# Tuning a minibinder against a DUF1508 protein

The target was a DUF1508 domain-containing protein from Methylobacterium.

Target sequence: MGATGGHLYTVEVRPSRHDPGRFTWAIRDRGKLVRGSYRPHTSEHAARAVAEAEIERLIGQDGRAGGA

Starting binder sequence: SEELRRLVEKHFHGEGYAQFPLPGFDHKALAGIENLPPSKAPRGRPYKVILMREVDGELEPASSIYVARFSEIVAAIEILVREHRKVLAAEALQ

A model of the two together, with the target as the first chain:
């Protein structure tokens, strides 16, 4: 369930500096920020699972819409 | 702006939660839009419009506005951007 096509999505999960014990995620497309967690998560696994689901939605948008 | 309207329409279809990069912020800011359930919609304003920014490698929410109608979302983004312009400009000077 990785990146496909002309996009190179990467996920970064980090411990939150503002909410210790919680985790944030960001998704970048070829290094450029495109999505991120609004609320920190209680575990690294939870943060990664949400980010991976968002990548699937991004890939689906690209394949379904064909762009504008 | 016309570009913001096109981004909102591309990414947010009236339900759930959507995000997209804000133009003009060097890929360091995102807009978020959430359609709230009625029980969480203050004063009948179900659209929560959120600005998030990257600070020292961490993405954090900066501010939000609640609006009643889809047509108000672009104006809400513009307000949030204006409120945070000085913070983003100060970061650019560092």
């Amino acid at each position: 369930m990785g990146a496909t096509g002309g996009h190179l999505y990467t996920v970064e999960v980090r411990p939150s500096r503002h909410d210790p014990g919680r985790f944030t995620w960001a998704i970048r497309d070829r290094g450029k920020l495109v999505r991120g967690s609004y609320r920190p998560h209680t575990s690294e696994h939870a943060a990664r699972a949400v980010a991976e689901a968002e990548i699937e939605r991004l890939i689906g948008q690209d394949g379904r819409a064909g762009g504008a | 702006s016309e570009e913001l309207r096109r981004l909102v329409e591309k990414h947010f279809h009236g339900e759930g939660y959507a995000q997209f990069p804000l133009p003009g912020f060097d890929h360091k800011a995102l807009a978020g839009i959430e359609n709230l359930p009625p029980s969480k919609a203050p004063r009948g304003r179900p659209y929560k419009v959120i600005l998030m920014r990257e600070v020292d490698g961490e993405l954090e929410p900066a501010s939000s506005i609640y609006v009643a109608r889809f047509s108000e979302i672009v104006a809400a983004i513009e307000i949030l951007v204006r409120e945070h312009r000085k913070v983003l400009a100060a970061e650019a000077l560092q």

All structures and effects were computed by comparing predicted complexes, and none was measured.

## The contacts along target residues L33 to Y38

The first mutant carried M52→F in the binder's third strand, where methionine lay against target Y38. Predicted binding was much stronger, and this became the parent sequence. F52 still met Y38, and its rigid ring probably fitted the tyrosine better. Elsewhere, binder D26, H27 and E34 gained polar contacts with target K32, L33 and Y38, respectively, while binder L30 lost touch with target V34 and R35.

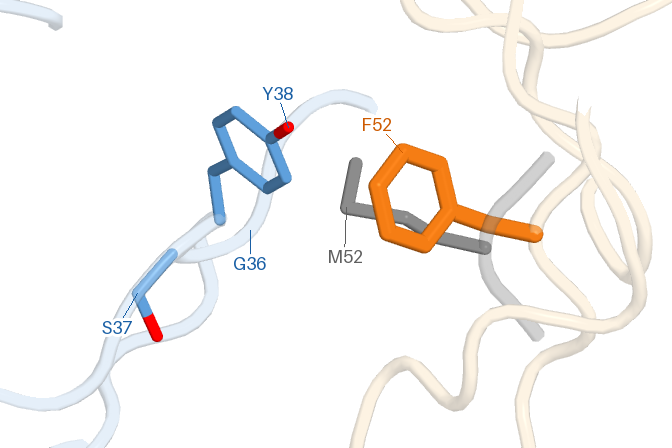
M52→F is shown with the old side chain in gray, the new one in orange, and target G36, S37 and Y38 in blue. Only one of the repeated predictions is pictured each time, with dashes for its possible hydrogen bonds; the discussion ignores those that don't recur across predictions.

L30→K replaced a second-strand leucine that rested on target L33. Computed binding went down sharply. No reliable bound arrangement emerged, but a charged lysine was plausibly a poor partner for the target's nonpolar leucine.

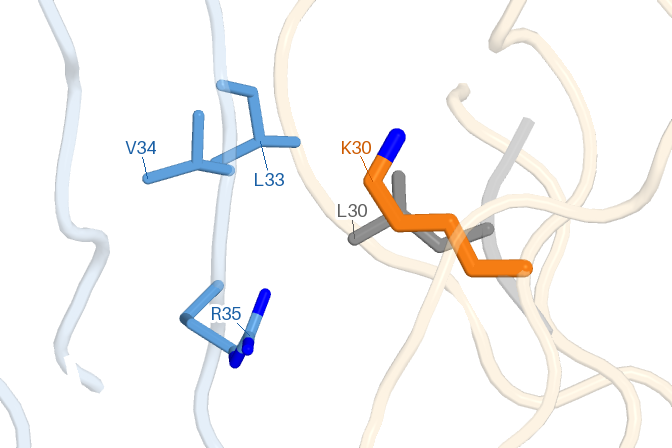
L30→K is shown beside target L33, V34 and R35.

Q19→D + D56→W altered two sites. In the first strand, Q19 hydrogen-bonded to target R35 and G36, while loop residue D56 made a backbone hydrogen bond to target R14 and a salt bridge with target R17. This mutant was expected to be a far weaker binder, and its placement was uncertain. Either shortening the glutamine or trading an acid for a bulky ring could have been responsible.

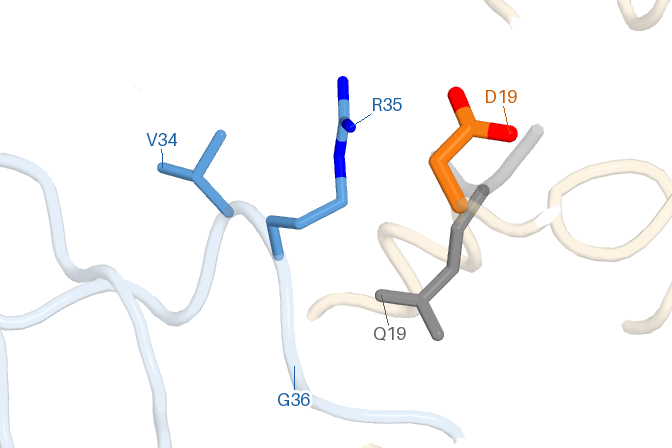
Q19→D is shown with target V34, R35 and G36.

Y17→V + Q19→D paired the same glutamine change with replacement of a first-strand tyrosine that leaned on target Y38. Predicted affinity decreased greatly, and the contacts could not be assigned with confidence. Suspicion fell on the recurring D19, although it was never tested alone and losing the aromatic ring could also have mattered.

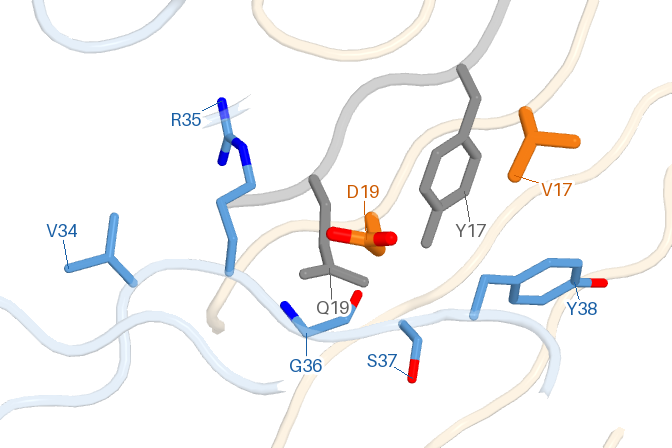
Y17→V + Q19→D is shown along target V34 to Y38.

H11→R + Y17→E + I50→T changed a first-helix histidine that hydrogen-bonded to target R35, along with two strand residues flanking target Y38. The mutant was predicted to bind much worse. R11 sat near the like-charged target R35, E17 only grazed Y38, and T50 had no lasting contact. Charge repulsion and the loss of nonpolar cover around the tyrosine were both likely costs.

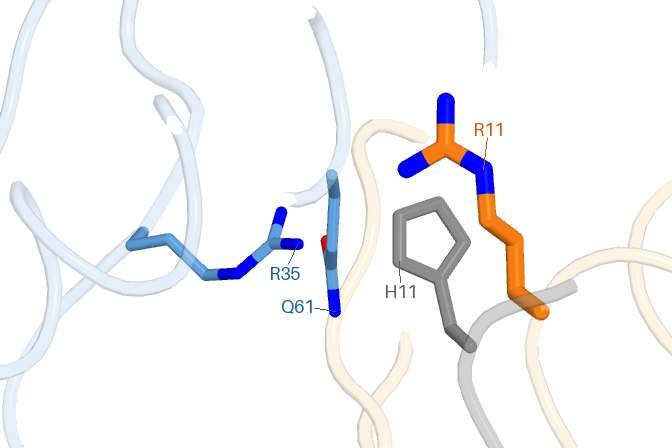
H11→R is shown near target R35 and Q61.

## The charged borders and the binder's loops

E34→Q + E58→N neutralized two acids. Second-strand E34 hydrogen-bonded to target Y38 and paired with target R39, and fourth-strand E58 paired with target R17. Predicted binding was weaker. Q34 merely lay against Y38, and N58 against target R14. Amides cannot form salt bridges, which suggested that this arginine-rich surface preferred a negative charge at one or both positions.

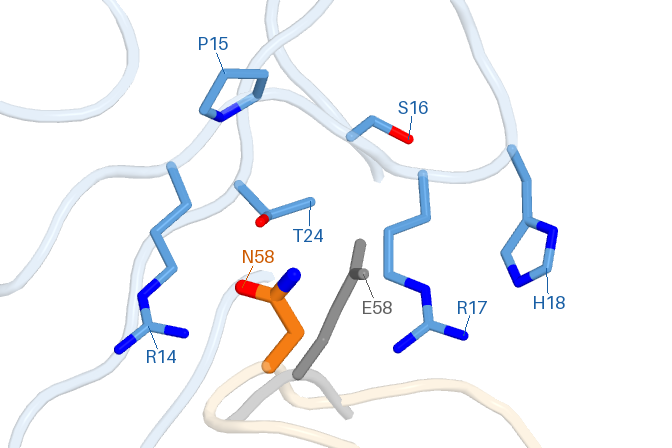
E58→N is shown among target R14 to H18 and T24.

H27→R changed a loop histidine that touched target K32 and L33 and hydrogen-bonded to the L33 backbone. Computed binding went down. The arginine hardly reached either residue, and the hydrogen bond disappeared. A long, positive side chain probably suited neither that close backbone contact nor the neighboring target lysine.

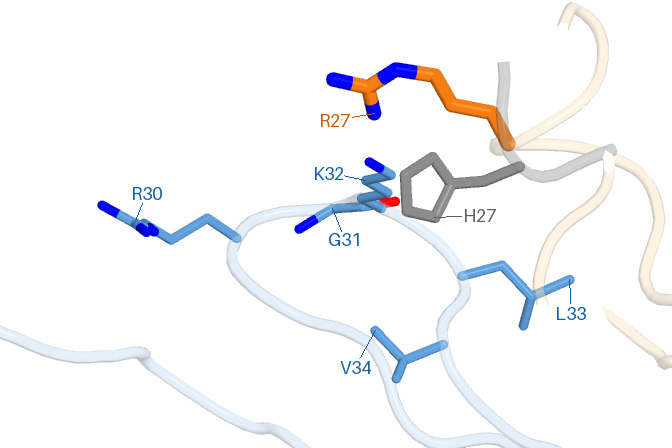
H27→R is shown beside target R30 to V34.

In P21→A + I50→T + H84→F, first-strand P21 had touched target V34, third-strand I50 had touched target Y38, and second-helix H84 had no regular partner. Predicted affinity decreased. Neither A21 nor F84 held a contact, and T50 only brushed Y38. Thinner nonpolar packing was a reasonable explanation, though the cost could not be assigned to one change.

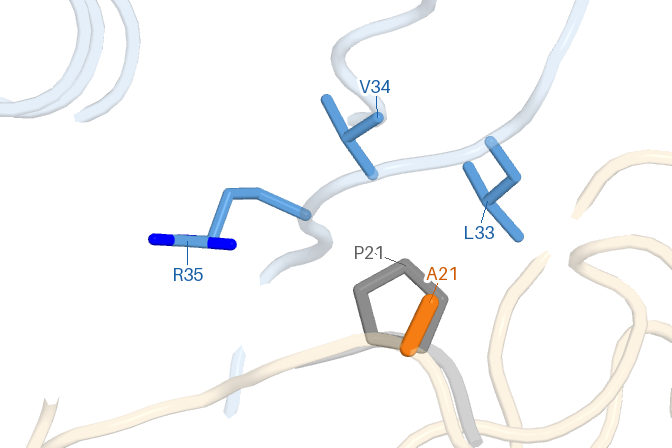
P21→A is shown with target L33, V34 and R35.

H27→R + E34→N + E60→N involved the loop contact with target K32 and L33, the acid at target Y38 and R39, and a fourth-strand hydrogen bond to target H18. The result was expected to be a much weaker binder, with no dependable pose. R27 had already been unfavorable alone, and replacing two acids with shorter amides may have added to the damage.

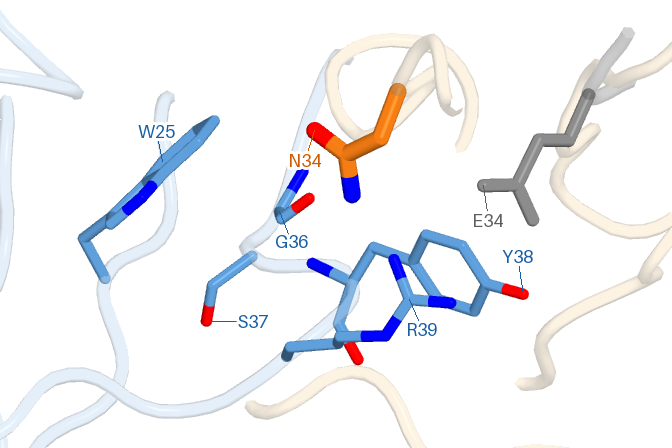
E34→N is shown laid onto the parent's pose, near target W25 and G36 to R39.

G57→Y replaced a loop glycine that skimmed target R14, A26 and R28. Computed binding went down steeply. The complex was too uncertain to show new contacts. The loop may have lacked room for a ring, or needed a backbone shape that glycine adopts most easily.

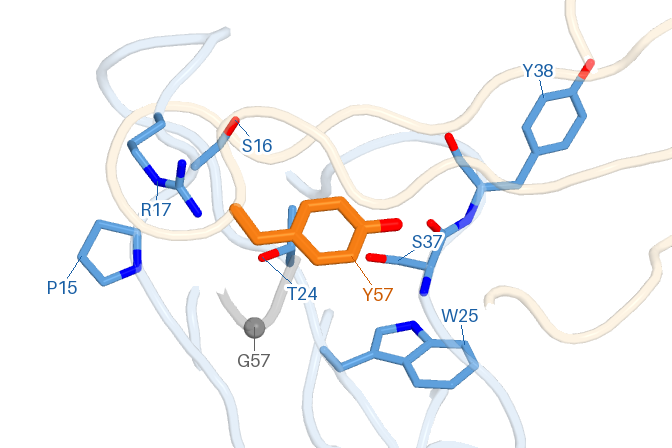
G57→Y is shown laid onto the parent's pose, near target P15 to R17, T24, W25, S37 and Y38.

D26→W + E34→Y + E54→V changed acids in a loop, the second strand and the third strand, which formed salt bridges with target K32, R39 and R28, respectively. Predicted binding was far weaker, and the binder found no convincing position. Uncharged replacements apparently could not make up for the lost charge pairing, though their separate effects were unknown.

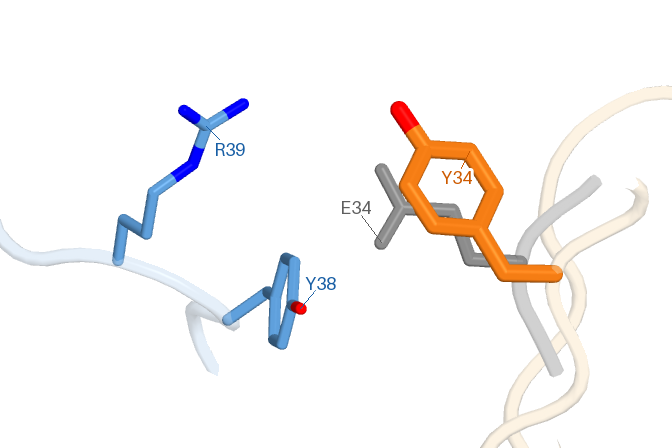
E34→Y is shown beside target Y38 and R39.

In Y17→I + V55→Q + E58→G, the tyrosine had rested on target Y38, while third-strand V55 held target R17 through a backbone hydrogen bond and E58 held it through a salt bridge. This mutant was predicted to bind worse. I17 still met Y38, but Q55 had no stable partner and G58 scarcely reached target R14. Releasing R17 probably contributed, as perhaps did the lost hydrogen bonds from binder E34 and K48 to Y38.

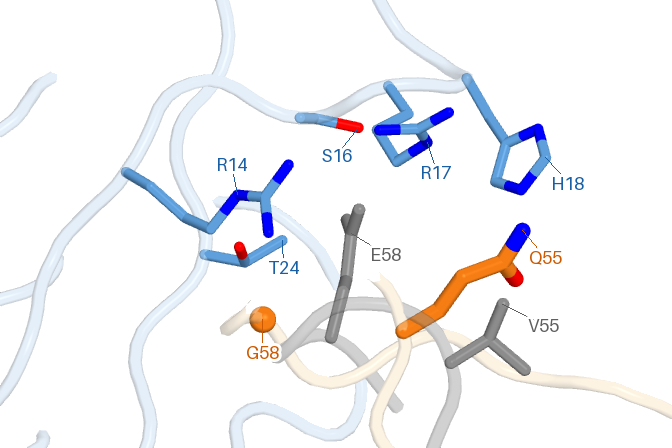
V55→Q + E58→G is shown with target R14, S16, R17, H18 and T24.

H27→N + A41→S + K86→A changed the histidine at target K32 and L33, plus a loop residue and a second-helix residue that made no steady contact. Predicted affinity was essentially unchanged, so the parent sequence was kept. N27 preserved the K32 contact and the hydrogen bond to the L33 backbone, suggesting that a compact amide could stand in for histidine where arginine could not.

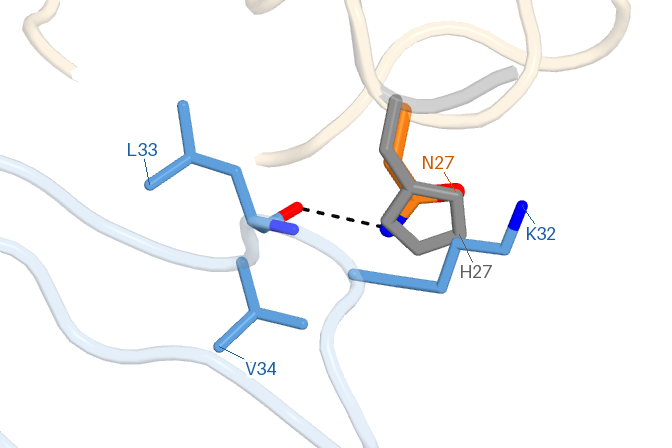
H27→N is shown beside target K32, L33 and V34.

## The packing at target Y38 and L33, and its surroundings

K48→M + I50→M altered two third-strand residues at target Y38: the lysine hydrogen-bonded to it, and the isoleucine pressed against it. Computed binding went down by a large margin. M50 maintained contact, but M48 only grazed target Y38 and R39. The missing hydrogen bond was one likely cause, and the exchange of a branched side chain for a flexible one was another.

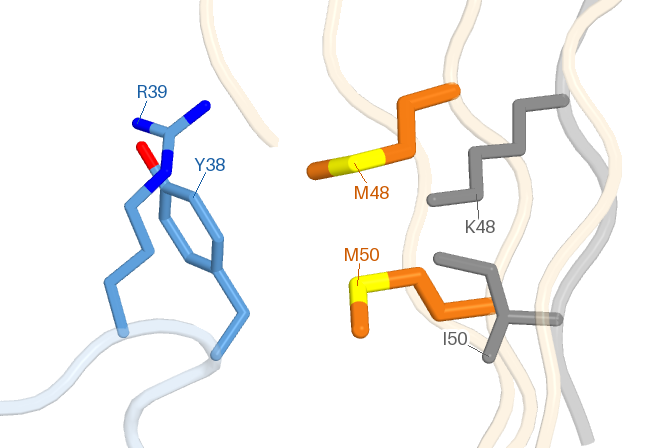
K48→M + I50→M is shown with target Y38 and R39.

L30→F + H84→F changed the leucine on target L33 and the second-helix histidine that had no regular partner. Predicted affinity increased, and the mutant became the parent sequence. F30 covered both L33 and target V34, although binder P21 left V34 and binder E54 lost its salt bridge to target R28. F84 remained out of steady contact. Broader nonpolar coverage by F30 seemed the likelier reason, but neither change was tested alone.

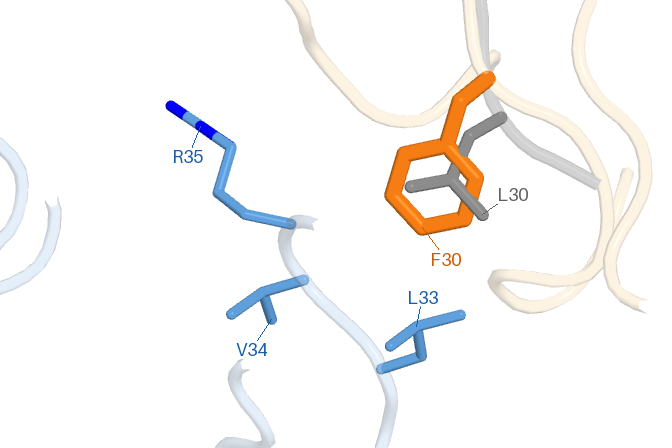
L30→F is shown against target L33, V34 and R35.

Next came H11→K + Y17→A + E60→Q. In this parent, H11 hydrogen-bonded to target Q61, Y17 lay on target Y38, and E60 engaged target R17 and H18. Predicted binding was weaker. K11 approached the positive target R35, A17 hardly met Y38, and Q60 touched H18 without its former hydrogen bond or the R17 salt bridge. Repulsion, reduced packing and lost polar contacts could each have contributed.

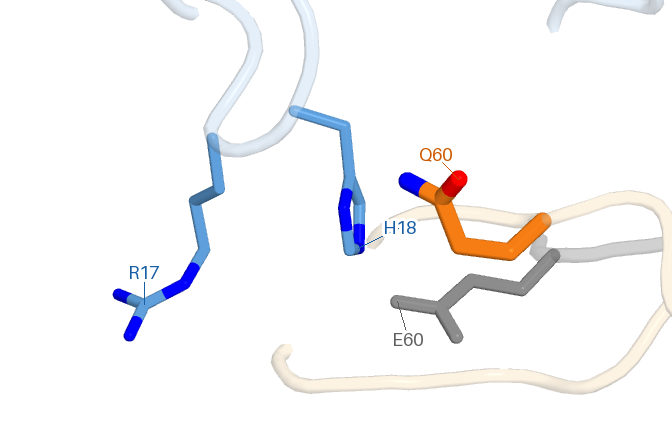
E60→Q is shown beside target R17 and H18.

H27→N + I50→T + F52→A changed the loop contact at target K32 and L33 and two third-strand residues lying on target Y38. The mutant was predicted to bind far worse. N27 kept the histidine's contacts, and T50 touched and even hydrogen-bonded to Y38, but A52 lost hold of the target. Binder K48 also lost its hydrogen bond to Y38. Shrinking the nonpolar side chains around that ring was the most plausible cause.

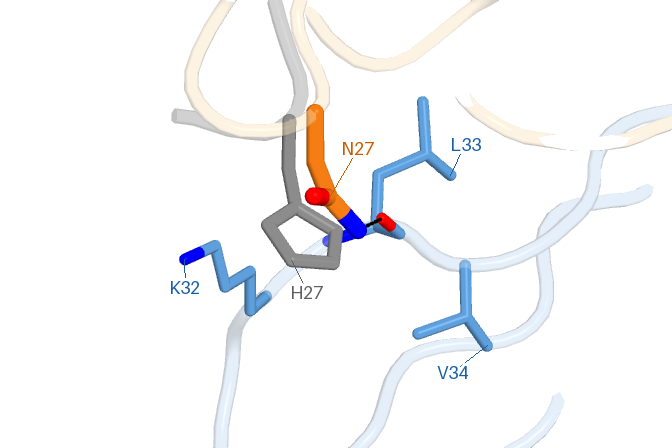
H27→N is shown with target K32, L33 and V34.

H27→N + E83→R + K86→A combined the same change at target K32 and L33 with changes to two second-helix residues that lacked steady target contacts. Computed binding went up, and all three were carried forward. N27 reproduced the histidine's contacts, while R83 and A86 gained none, so the contacts did not explain the improvement.

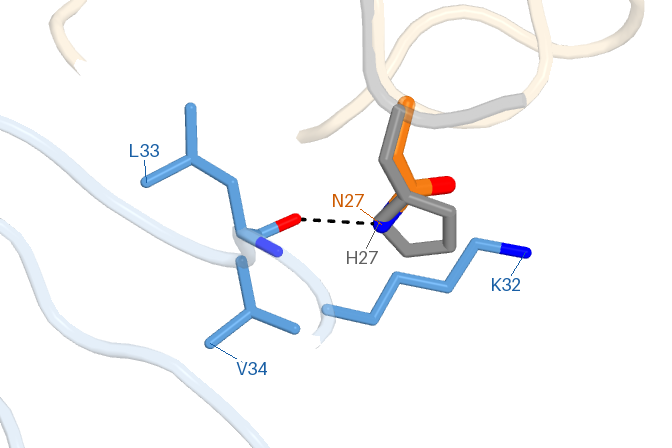
H27→N is shown near target K32, L33 and V34.

## The interface as a whole

The best design contained H27→N + L30→F + M52→F + E83→R + H84→F + K86→A and was expected to be a much stronger binder than the starting sequence.

Final binder sequence: SEELRRLVEKHFHGEGYAQFPLPGFDNKAFAGIENLPPSKAPRGRPYKVILFREVDGELEPASSIYVARFSEIVAAIEILVRRFRAVLAAEALQ

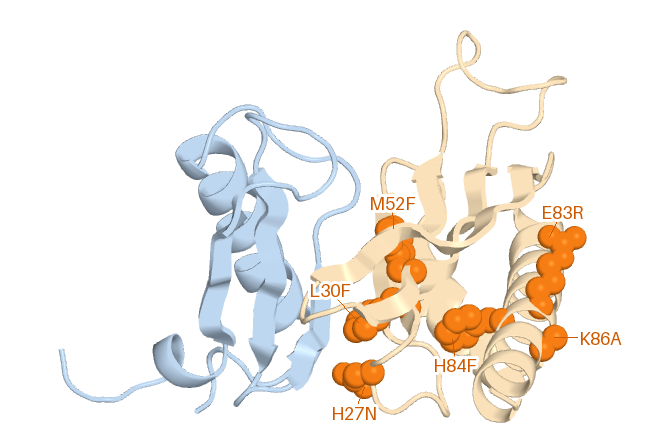
The final complex is shown with the target in pale blue, the binder in pale orange, and the side chains that differ from the start as orange spheres.

The predictions favored a binder that surrounded target Y38 with aromatic or branched nonpolar side chains at positions 17, 50 and 52, supported by hydrogen bonds from E34 and K48. Phenylalanine at 52 had the clearest evidence, because it was tested alone. They also favored a large nonpolar residue at 30 over target L33 and V34, histidine or asparagine at 27 to reach the L33 backbone, and glutamine at 19 alongside target R35 and G36.

Around this core, the predictions favored keeping acids at binder positions 26, 34, 56, 58 and 60 opposite the target's lysine and arginines, although that evidence came from combined changes. They argued against positive side chains at 27, 30 and probably 11, against a bulky replacement for G57, and against small or polar substitutes for the residues covering target Y38.